# Side chains for the surface of a Thermoflavifilum receiver domain

The target, a response regulator receiver domain-containing protein from Thermoflavifilum, posed a problem of mixed chemistry. Exposed isoleucine, leucine, methionine and proline lay among glutamines and lysines on a helix and neighbouring loops. A binder had to cover the hydrocarbon without leaving polar groups buried and unpaired.

Target sequence: MAQYPLKKIFLIDDDPIHQQIAVLMLQKAEVVKEVISFHEAQAALDYIRAHETEPEALPEVILLDLNMPVMDGWAFLDAFEQIRDGLLASVRIFIYTSSINYHDRLRAHQYPSVTGYLVKPLSREDIQRIADISHS

Starting design, a three-helix minibinder of 74 residues: EEFEEEEFREIQARRYIEQLVELFRDYVKEGNPEERKELLSLFRAFLRHLRRGRYSREFYEEVKEALEKIEKSQ

Co-folded model of the target and the binder:
């Protein structure tokens, strides 16, 4: 059986093309056994709440887009911080967005769960940073 | 005016194209037919996205030419 640095990543992004490319990059790099895609932030949040006591269902890493309709990445971060306890306290979030706005970068790092800010598309260096989570 | 936003969008789109090209190179090296099929489908979807978006005509034609070269190399 193949050994992967990570077992599960959630990718939360409403853009289907960005989603598919990121999944291929992560699969190609063999960083993670499974990527679960959510095209709506609320759907991801609902899934997490339903499985918050099931370690195998929860991700080690979330890649989170900021610009999404209905519930944006900021609203997701606010909601996640309210429930970040128990098993969820170890979940690491990388912002994964097209925004190069300086204020967005500063704001994101105010959230305890945010480990990094990655500008789309994923570079090989970004993928290595994600893989390195398995060593912490 | 949104000139800076249009230029940034094209820079980001170019990075995606470079990433798709790199994936194709890796596929050739490793011989992964499922990845190749997915990449061609993604490339075509990306081209349709550019056609509907606010990208320059010159950029659209550049990306279209890149896809044609990849398809011919098969």
């Amino acid at each position: 059986m193949a050994q992967y640095p990570l077992k599960k990543i959630f990718l939360i992004d409403d853009d289907p093309i960005h989603q598919q490319i990121a999944v291929l990059m992560l699969q190609k790099a063999e960083v993670v056994k499974e990527v679960i895609s959510f095209h709506e932030a609320q759907a991801a949040l609902d899934y997490i709440r339903a499985h918050e006591t099931e370690p195998e269902a929860l991700p080690e890493v979330i890649l989170l887009d900021l610009n999404m309709p209905v519930m944006d990445g900021w609203a997701f971060l606010d909601a996640f911080e309210q429930i970040r306890d128990g098993l969820l306290a170890s979940v690491r979030i990388f912002i994964y967005t097209s925004s190069i706005n300086y204020h967005d970068r500063l704001r994101a790092h105010q959230y305890p769960s945010v480990t990094g800010y990655l500008v789309k598309p994923l570079s090989r260096e970004d993928i290595q940073r994600i893989a390195d989570i398995s060593h912490s | 005016e949104e000139f800076e936003e249009e230029e940034f969008r094209e820079i980001q789109a170019r990075r995606y194209i470079e990433q798709l090209v790199e994936l194709f190179r890796d596929y050739v090296k490793e011989g992964n037919p499922e990845e190749r099929k997915e990449l061609l489908s993604l490339f075509r979807a990306f081209l349709r996205h550019l056609r509907r978006g606010r990208y320059s005509r010159e950029f659209y034609e550049e990306v279209k030419e890149a896809l044609e070269k990849i398809e011919k190399s098969q």

All structures and binding changes here were computed, not observed. Residues belong to the binder unless assigned to the target.

## 1. Tyr16 to Arg

Tyr16, in helix 1, lay against target His18, Ile21, Lys120 and Pro121. Versus the running best, the starting design, Arg was predicted to bind far worse and was dropped. No reliable pose emerged. A flexible cation probably substituted poorly for a ring among these largely nonpolar contacts.

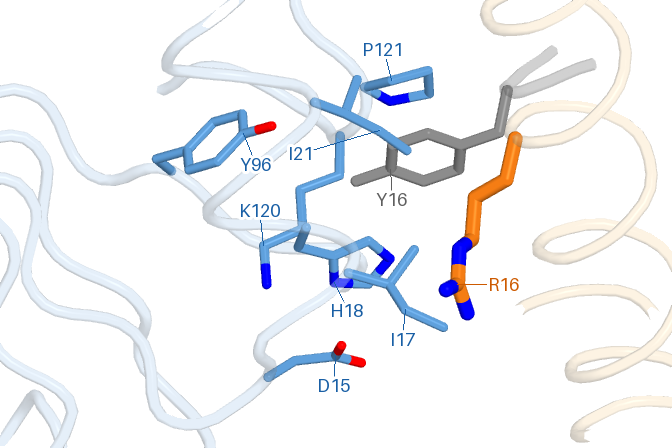
Tyr16 (gray) to Arg (orange), with target residues in blue, including His18, Ile21, Lys120 and Pro121. Here and below, any dashes link polar atoms that lie close in one sampled model; the text goes by what most predictions agree on, which may be fewer bonds.

## 2. Arg51 to Lys

Arg51, in helix 2, had no steady target contact. Put simply, the replacement left predicted binding about as before, and it was not kept. Lys also stayed clear of the target and preserved the charge.

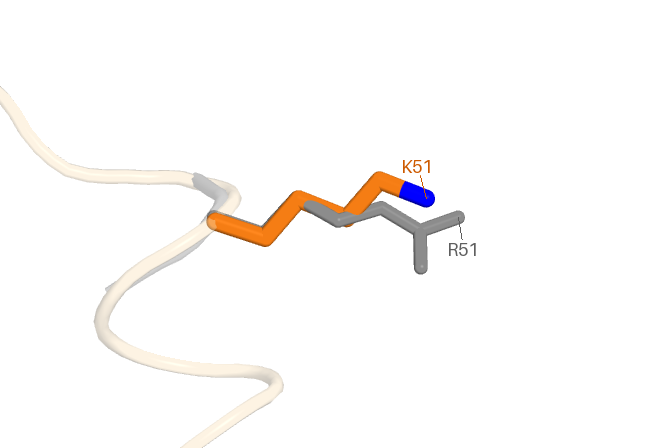
Arg51 to Lys, with no target residue close enough to draw.

## 3. Ser73 to Met

Ser73 sat at the end of helix 3, off the interface. The complex bearing Met was predicted to be tighter, and this mutant became the running best. Met made no steady contact either, so the interface did not explain the gain.

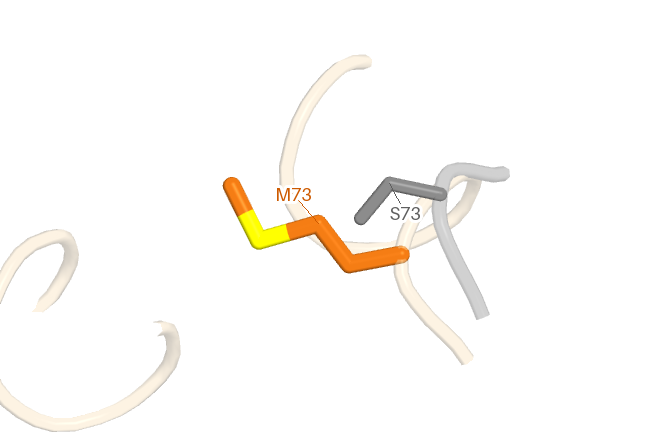
Ser73 to Met, with no target residue within drawing range.

## 4. Arg15 to Gly, Tyr16 to Trp, Glu38 to Leu

Arg15 rested on target Pro121, next to Tyr16, while Glu38 in helix 2 had no steady partner. The modelled complex bound far less tightly than the running best, and the mutant was discarded.

Gly15 only grazed Pro121, Trp16 kept tyrosine's partners, and Leu38 reached target Leu24. Elsewhere, Phe8, Leu42 and His49 lost target Val119, Ile21 and Ile17, respectively. The larger ring may have shifted the binder, though no replacement was tested alone here.

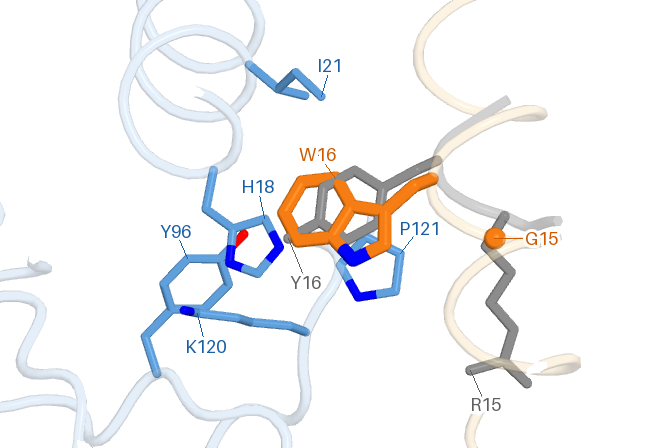
Tyr16 to Trp and Arg15 to Gly, with target His18, Ile21, Lys120 and Pro121.

## 5. Arg15 to Gly, Glu35 to Lys, His49 to Glu

Arg15 lay on target Pro121. In helix 2, Glu35 had no steady contact and His49 leaned on target Ile17. Swapped into the running best, these replacements boosted predicted binding and were carried forward.

Gly15 and Glu49 touched those partners only lightly, and Lys35 brushed target Leu24 and Gln27. Glu38 gained a hydrogen bond to target Gln20, while Ala45 gained and Phe46 lost contact with Ile17. Helix 2 may have settled more favorably, but credit could not be divided.

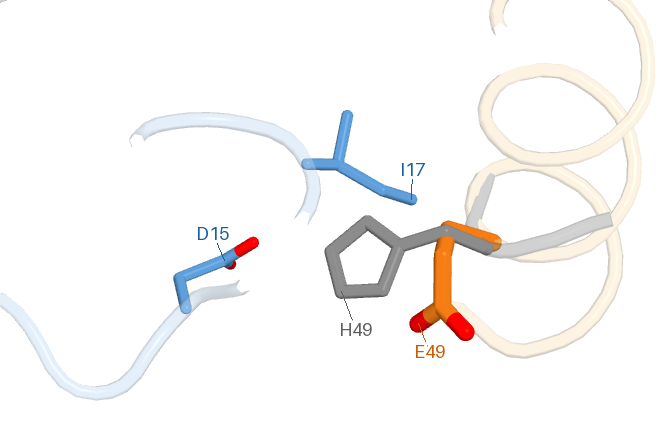
His49 to Glu, with target Asp15 and Ile17.

## 6. Gln12 to Glu, Tyr16 to Trp, Leu50 to Val

Gln12, in helix 1, hydrogen-bonded to the backbone of target Ser98 and Lys120. Tyr16 held its usual patch, and Leu50 in helix 2 was off the interface. This mutant was expected to bind worse and was set aside.

Glu12 bonded to Ser98 but lost the backbone links. Trp16 retained its neighbours, Val50 made no steady contact, and Glu38 lost target Gln20. Either the altered hydrogen bonding or the bulkier ring could have been responsible.

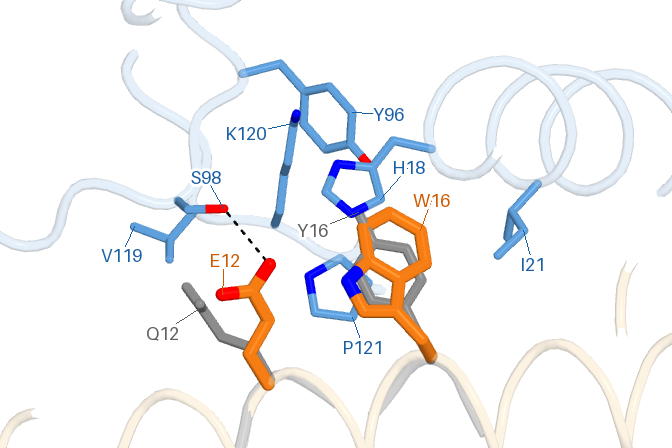
Tyr16 to Trp and Gln12 to Glu, with target His18, Ile21, Ser98, Lys120 and Pro121.

## 7. Glu2 to Met, Phe8 to Trp, Gln12 to Ser

Along helix 1, Glu2 had no steady partner, Phe8 covered target Ile100, and Gln12 bonded to the target backbone. Versus the running best, the mutant was predicted to bind worse and was rejected.

Met2 remained free and Trp8 stayed on Ile100, but Ser12 merely skimmed target Lys120 and Pro121. Leu39 gained contact with target Leu24, while Glu38 lost Gln20. Serine was perhaps too short, although Trp8 could also have contributed.

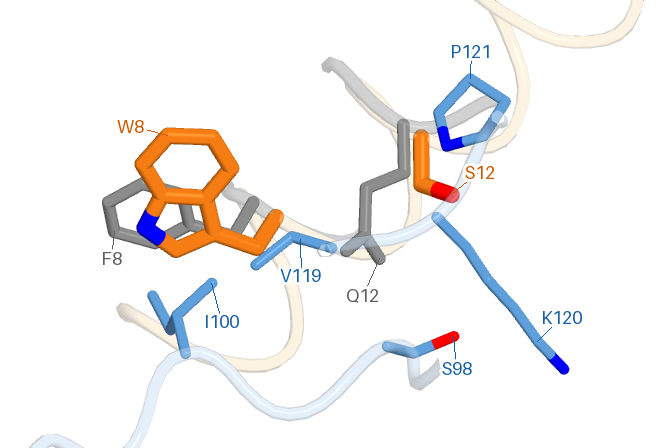
Gln12 to Ser and Phe8 to Trp, with target Ser98, Ile100, Lys120 and Pro121.

## 8. Leu39 to Val, Arg48 to Ala, Leu50 to Val

Of these helix 2 residues, only Leu39 touched the target, lightly, at Leu24. Put simply, the replacements made the binder stick more tightly in the model, giving a new running best. Val39 still just reached Leu24 and the others had no steady partners, so the contacts offered no explanation.

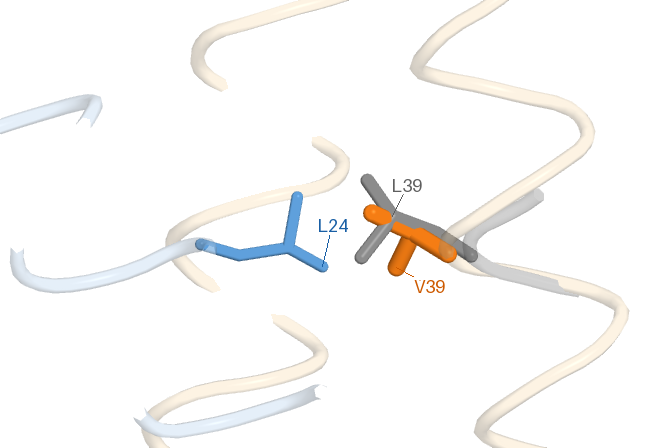
Leu39 to Val, with target Leu24.

## 9. Glu5 to Arg, Tyr16 to Val, Tyr27 to Arg

In helix 1, Glu5 brushed target Ser99 and Asn101, Tyr16 filled its patch, and Tyr27 grazed target Leu24. The mutant complex was predicted to be far looser and was abandoned.

Arg5 lost contact, Arg27 still grazed Leu24, and Val16 scarcely reached target His18, Ile21 and Pro121. Glu22 replaced Leu23 against target Lys28. Losing the ring's broad surface seemed the likeliest cause.

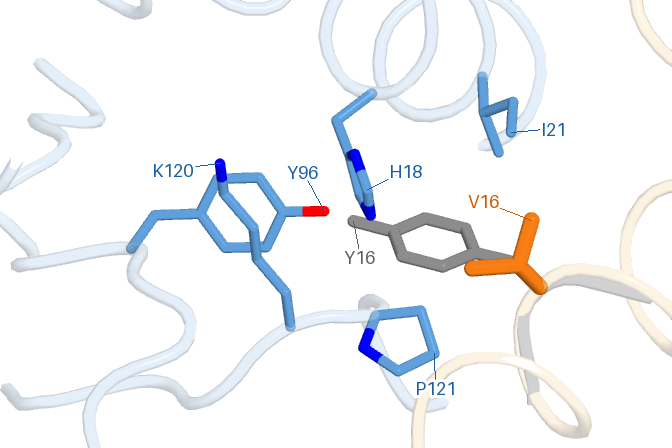
Tyr16 to Val, with target His18, Ile21, Lys120 and Pro121.

## 10. Gln12 to Glu

Gln12 still bonded to the backbone of target Ser98 and Lys120. The modelled complex with Glu bound about as tightly as the running best, which was retained. Glu12 hydrogen-bonded to Ser98 and lay against Lys120, apparently a fair exchange. This shifted suspicion in mutant 6 toward Trp16.

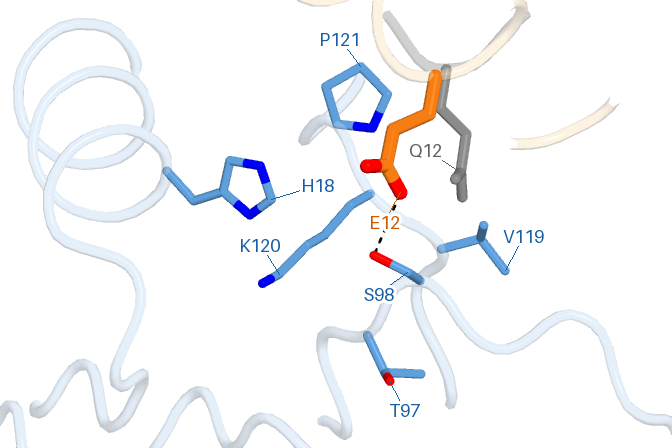
Gln12 to Glu, with target Ser98, Lys120 and Pro121.

## 11. Gly15 to Ile, Tyr16 to Ile, Glu22 to Asp

Gly15 skimmed target Pro121, Tyr16 occupied its patch, and Glu22, further along helix 1, formed a salt bridge with target Arg124. Swapped into the running best, these replacements impaired predicted binding and were not kept.

Ile15 settled on Pro121, but Ile16 lost target Ile21 and Lys120, Asp22 lost the bridge, and Gln12 released target Ser98. Shorter side chains at 16 and 22 plausibly fell short of their partners.

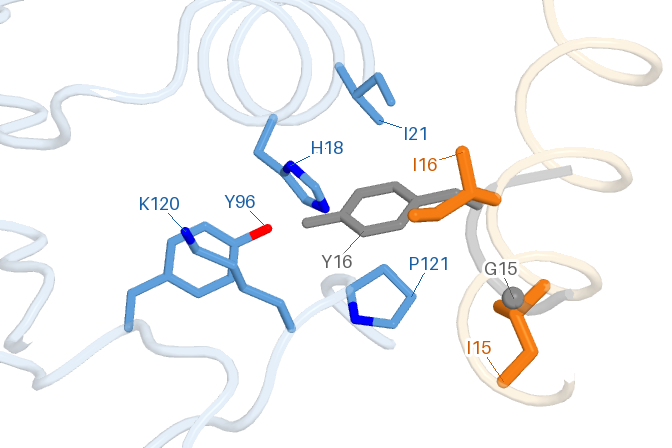
Tyr16 to Ile and Gly15 to Ile, with target His18, Ile21, Lys120 and Pro121.

## 12. Glu4 to His, Gln19 to Val, Asp26 to Tyr

In helix 1, Glu4 grazed target Ile100 and Asp26 met target Lys28. Gln19 lay on target Met25 and Pro121 and bonded to the Leu122 backbone. The mutant was expected to bind worse and was dropped.

His4 lost contact, Tyr26 stayed on Lys28, and Glu49 left target Ile17. Val19 kept the nonpolar contacts but could not supply the hydrogen bond. That loss, or removing an acid beside Lys28, may have mattered.

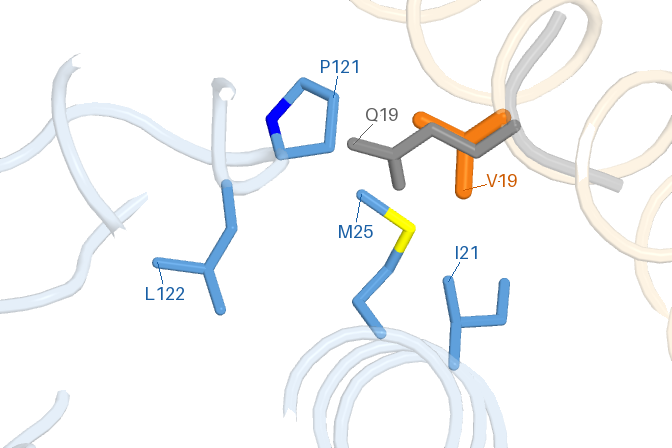
Gln19 to Val, with target Met25, Pro121 and Leu122.

## 13. Glu1 to Asn, Glu5 to Leu, Phe46 to Leu

Terminal Glu1 hydrogen-bonded to target Asn101, Glu5 brushed the same loop, and Phe46 in helix 2 rested on target Ile17. Versus the running best, predicted binding was about equal, and nothing was adopted.

Asn1 and Leu5 lost contact, Leu46 only grazed Ile17, and Leu42 left target Ile21. These contacts seemed dispensable, unless opposing effects cancelled.

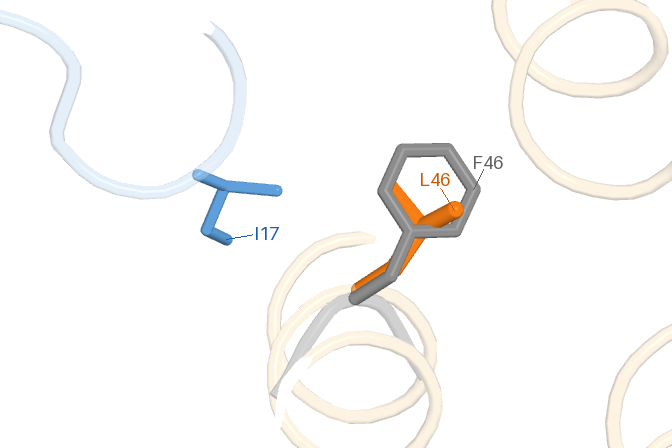
Phe46 to Leu, with target Ile17.

## 14. Glu5 to His, Lys35 to Thr, Glu38 to Ser

Glu5 skimmed target Ser99 and Asn101. Lys35 hydrogen-bonded to target Gln27, while Glu38 bonded to target Gln20 and lay against Leu24. Put simply, the mutant stuck far less tightly in the model and was discarded.

None of the new residues held a steady contact. Since mutant 13 had tolerated losing Glu5, the likelier cause was that Thr and Ser could not reach the target's glutamines.

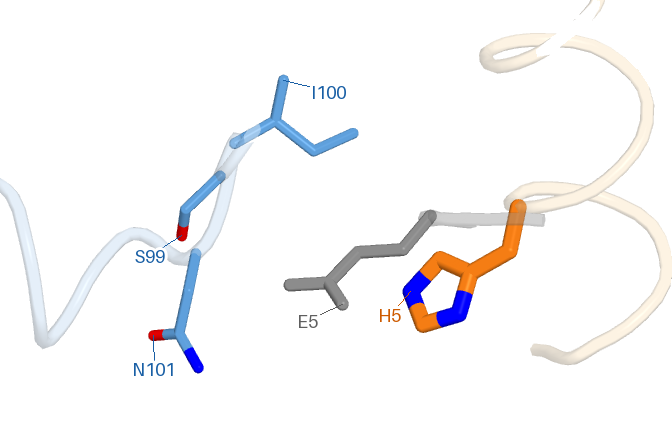
Glu5 to His, with target Ser99, Ile100 and Asn101.

## 15. Gly15 to Arg, Arg36 to Val, Glu65 to Arg

Gly15 lightly touched target Pro121. Arg36 in helix 2 and Glu65 in helix 3 had no steady partners. The predicted complex was little different from the running best, which stayed in place.

Arg15 regained Pro121 and the other two remained off the interface. Glycine was therefore probably not essential to the gain in mutant 5.

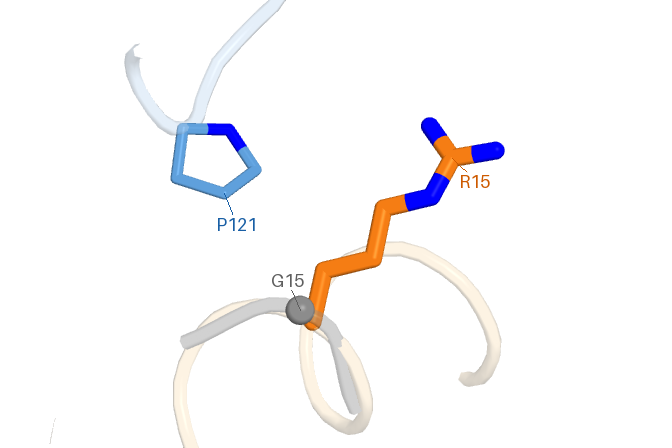
Gly15 to Arg, with target Pro121.

## 16. Glu1 to Asn, Glu22 to Leu, Leu42 to Ala

Glu1 bonded to target Asn101, Glu22 paired with target Arg124, and Leu42 in helix 2 covered target Ile17, Gln20 and Ile21. The modelled complex bound less tightly than the running best, and the mutant was rejected.

Asn1 and Leu22 lost their partners, and Ala42 kept only Gln20. Tyr27 and Val39 gained contact with target Lys28 and Leu24, respectively. The broken salt bridge and the uncovered isoleucines were both plausible causes.

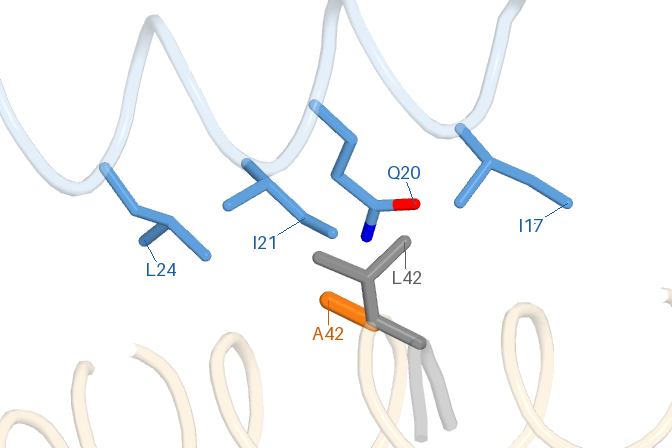
Leu42 to Ala, with target Ile17, Gln20, Ile21 and Leu24.

## 17. Tyr16 to Trp

Tyr16 lay against target His18, Ile21, Lys120 and Pro121. Swapped in alone, Trp impaired predicted binding and was not kept. It touched the same residues, but Leu23 lost target Lys28 and Leu42 lost Ile21. The larger ring probably nudged neighbouring side chains off the surface.

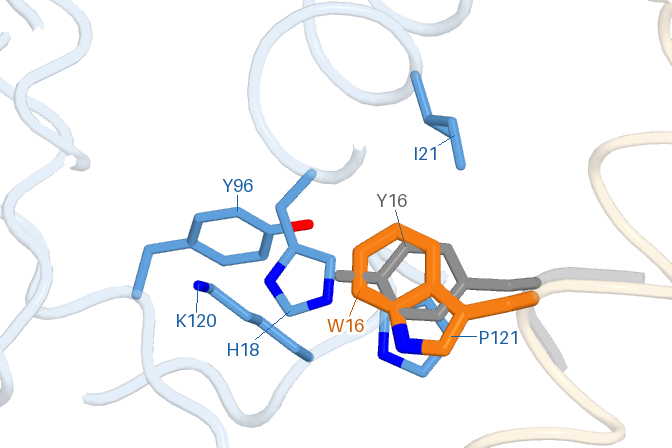
Tyr16 to Trp, with target His18, Ile21, Lys120 and Pro121.

## What the predictions favored

The best design was mutant 8, with a confidently modelled interface and far better predicted binding than the start. It combined Arg15 to Gly, Glu35 to Lys, Leu39 to Val, Arg48 to Ala, His49 to Glu, Leu50 to Val and Ser73 to Met.

Final sequence: EEFEEEEFREIQARGYIEQLVELFRDYVKEGNPEKRKEVLSLFRAFLAEVRRGRYSREFYEEVKEALEKIEKMQ

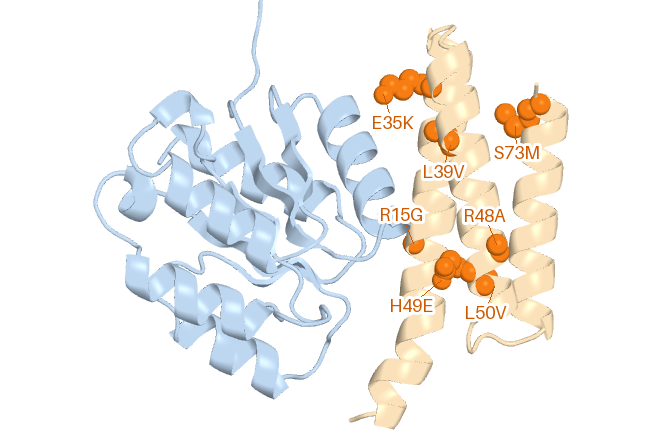
The final complex, with the target pale blue, the binder pale orange and side chains that differ from the start as orange spheres.

The predictions most clearly favored tyrosine at binder position 16, against target His18, Ile21, Lys120 and Pro121. Every mutant with a charged, smaller or larger residue there fared worse. Around it, Phe8 covered target Ile100 and Val119, Leu20 and Leu23 lay along the target helix, and Leu42 spanned Ile17 and Ile21, suggesting a need for substantial nonpolar side chains.

The polar positions appeared to need reach: Gln or Glu at 12 for target Ser98 and Lys120, Gln19 for the Leu122 backbone, Glu22 for Arg124, Lys35 for Gln27 and Glu38 for Gln20. That evidence came mostly from combined replacements. Position 15 and the amino terminus seemed tolerant, and some gains had no explanation in the contacts. Overall, the predictions favored keeping the tyrosine and avoiding short substitutes for Leu42 or for the long polar side chains.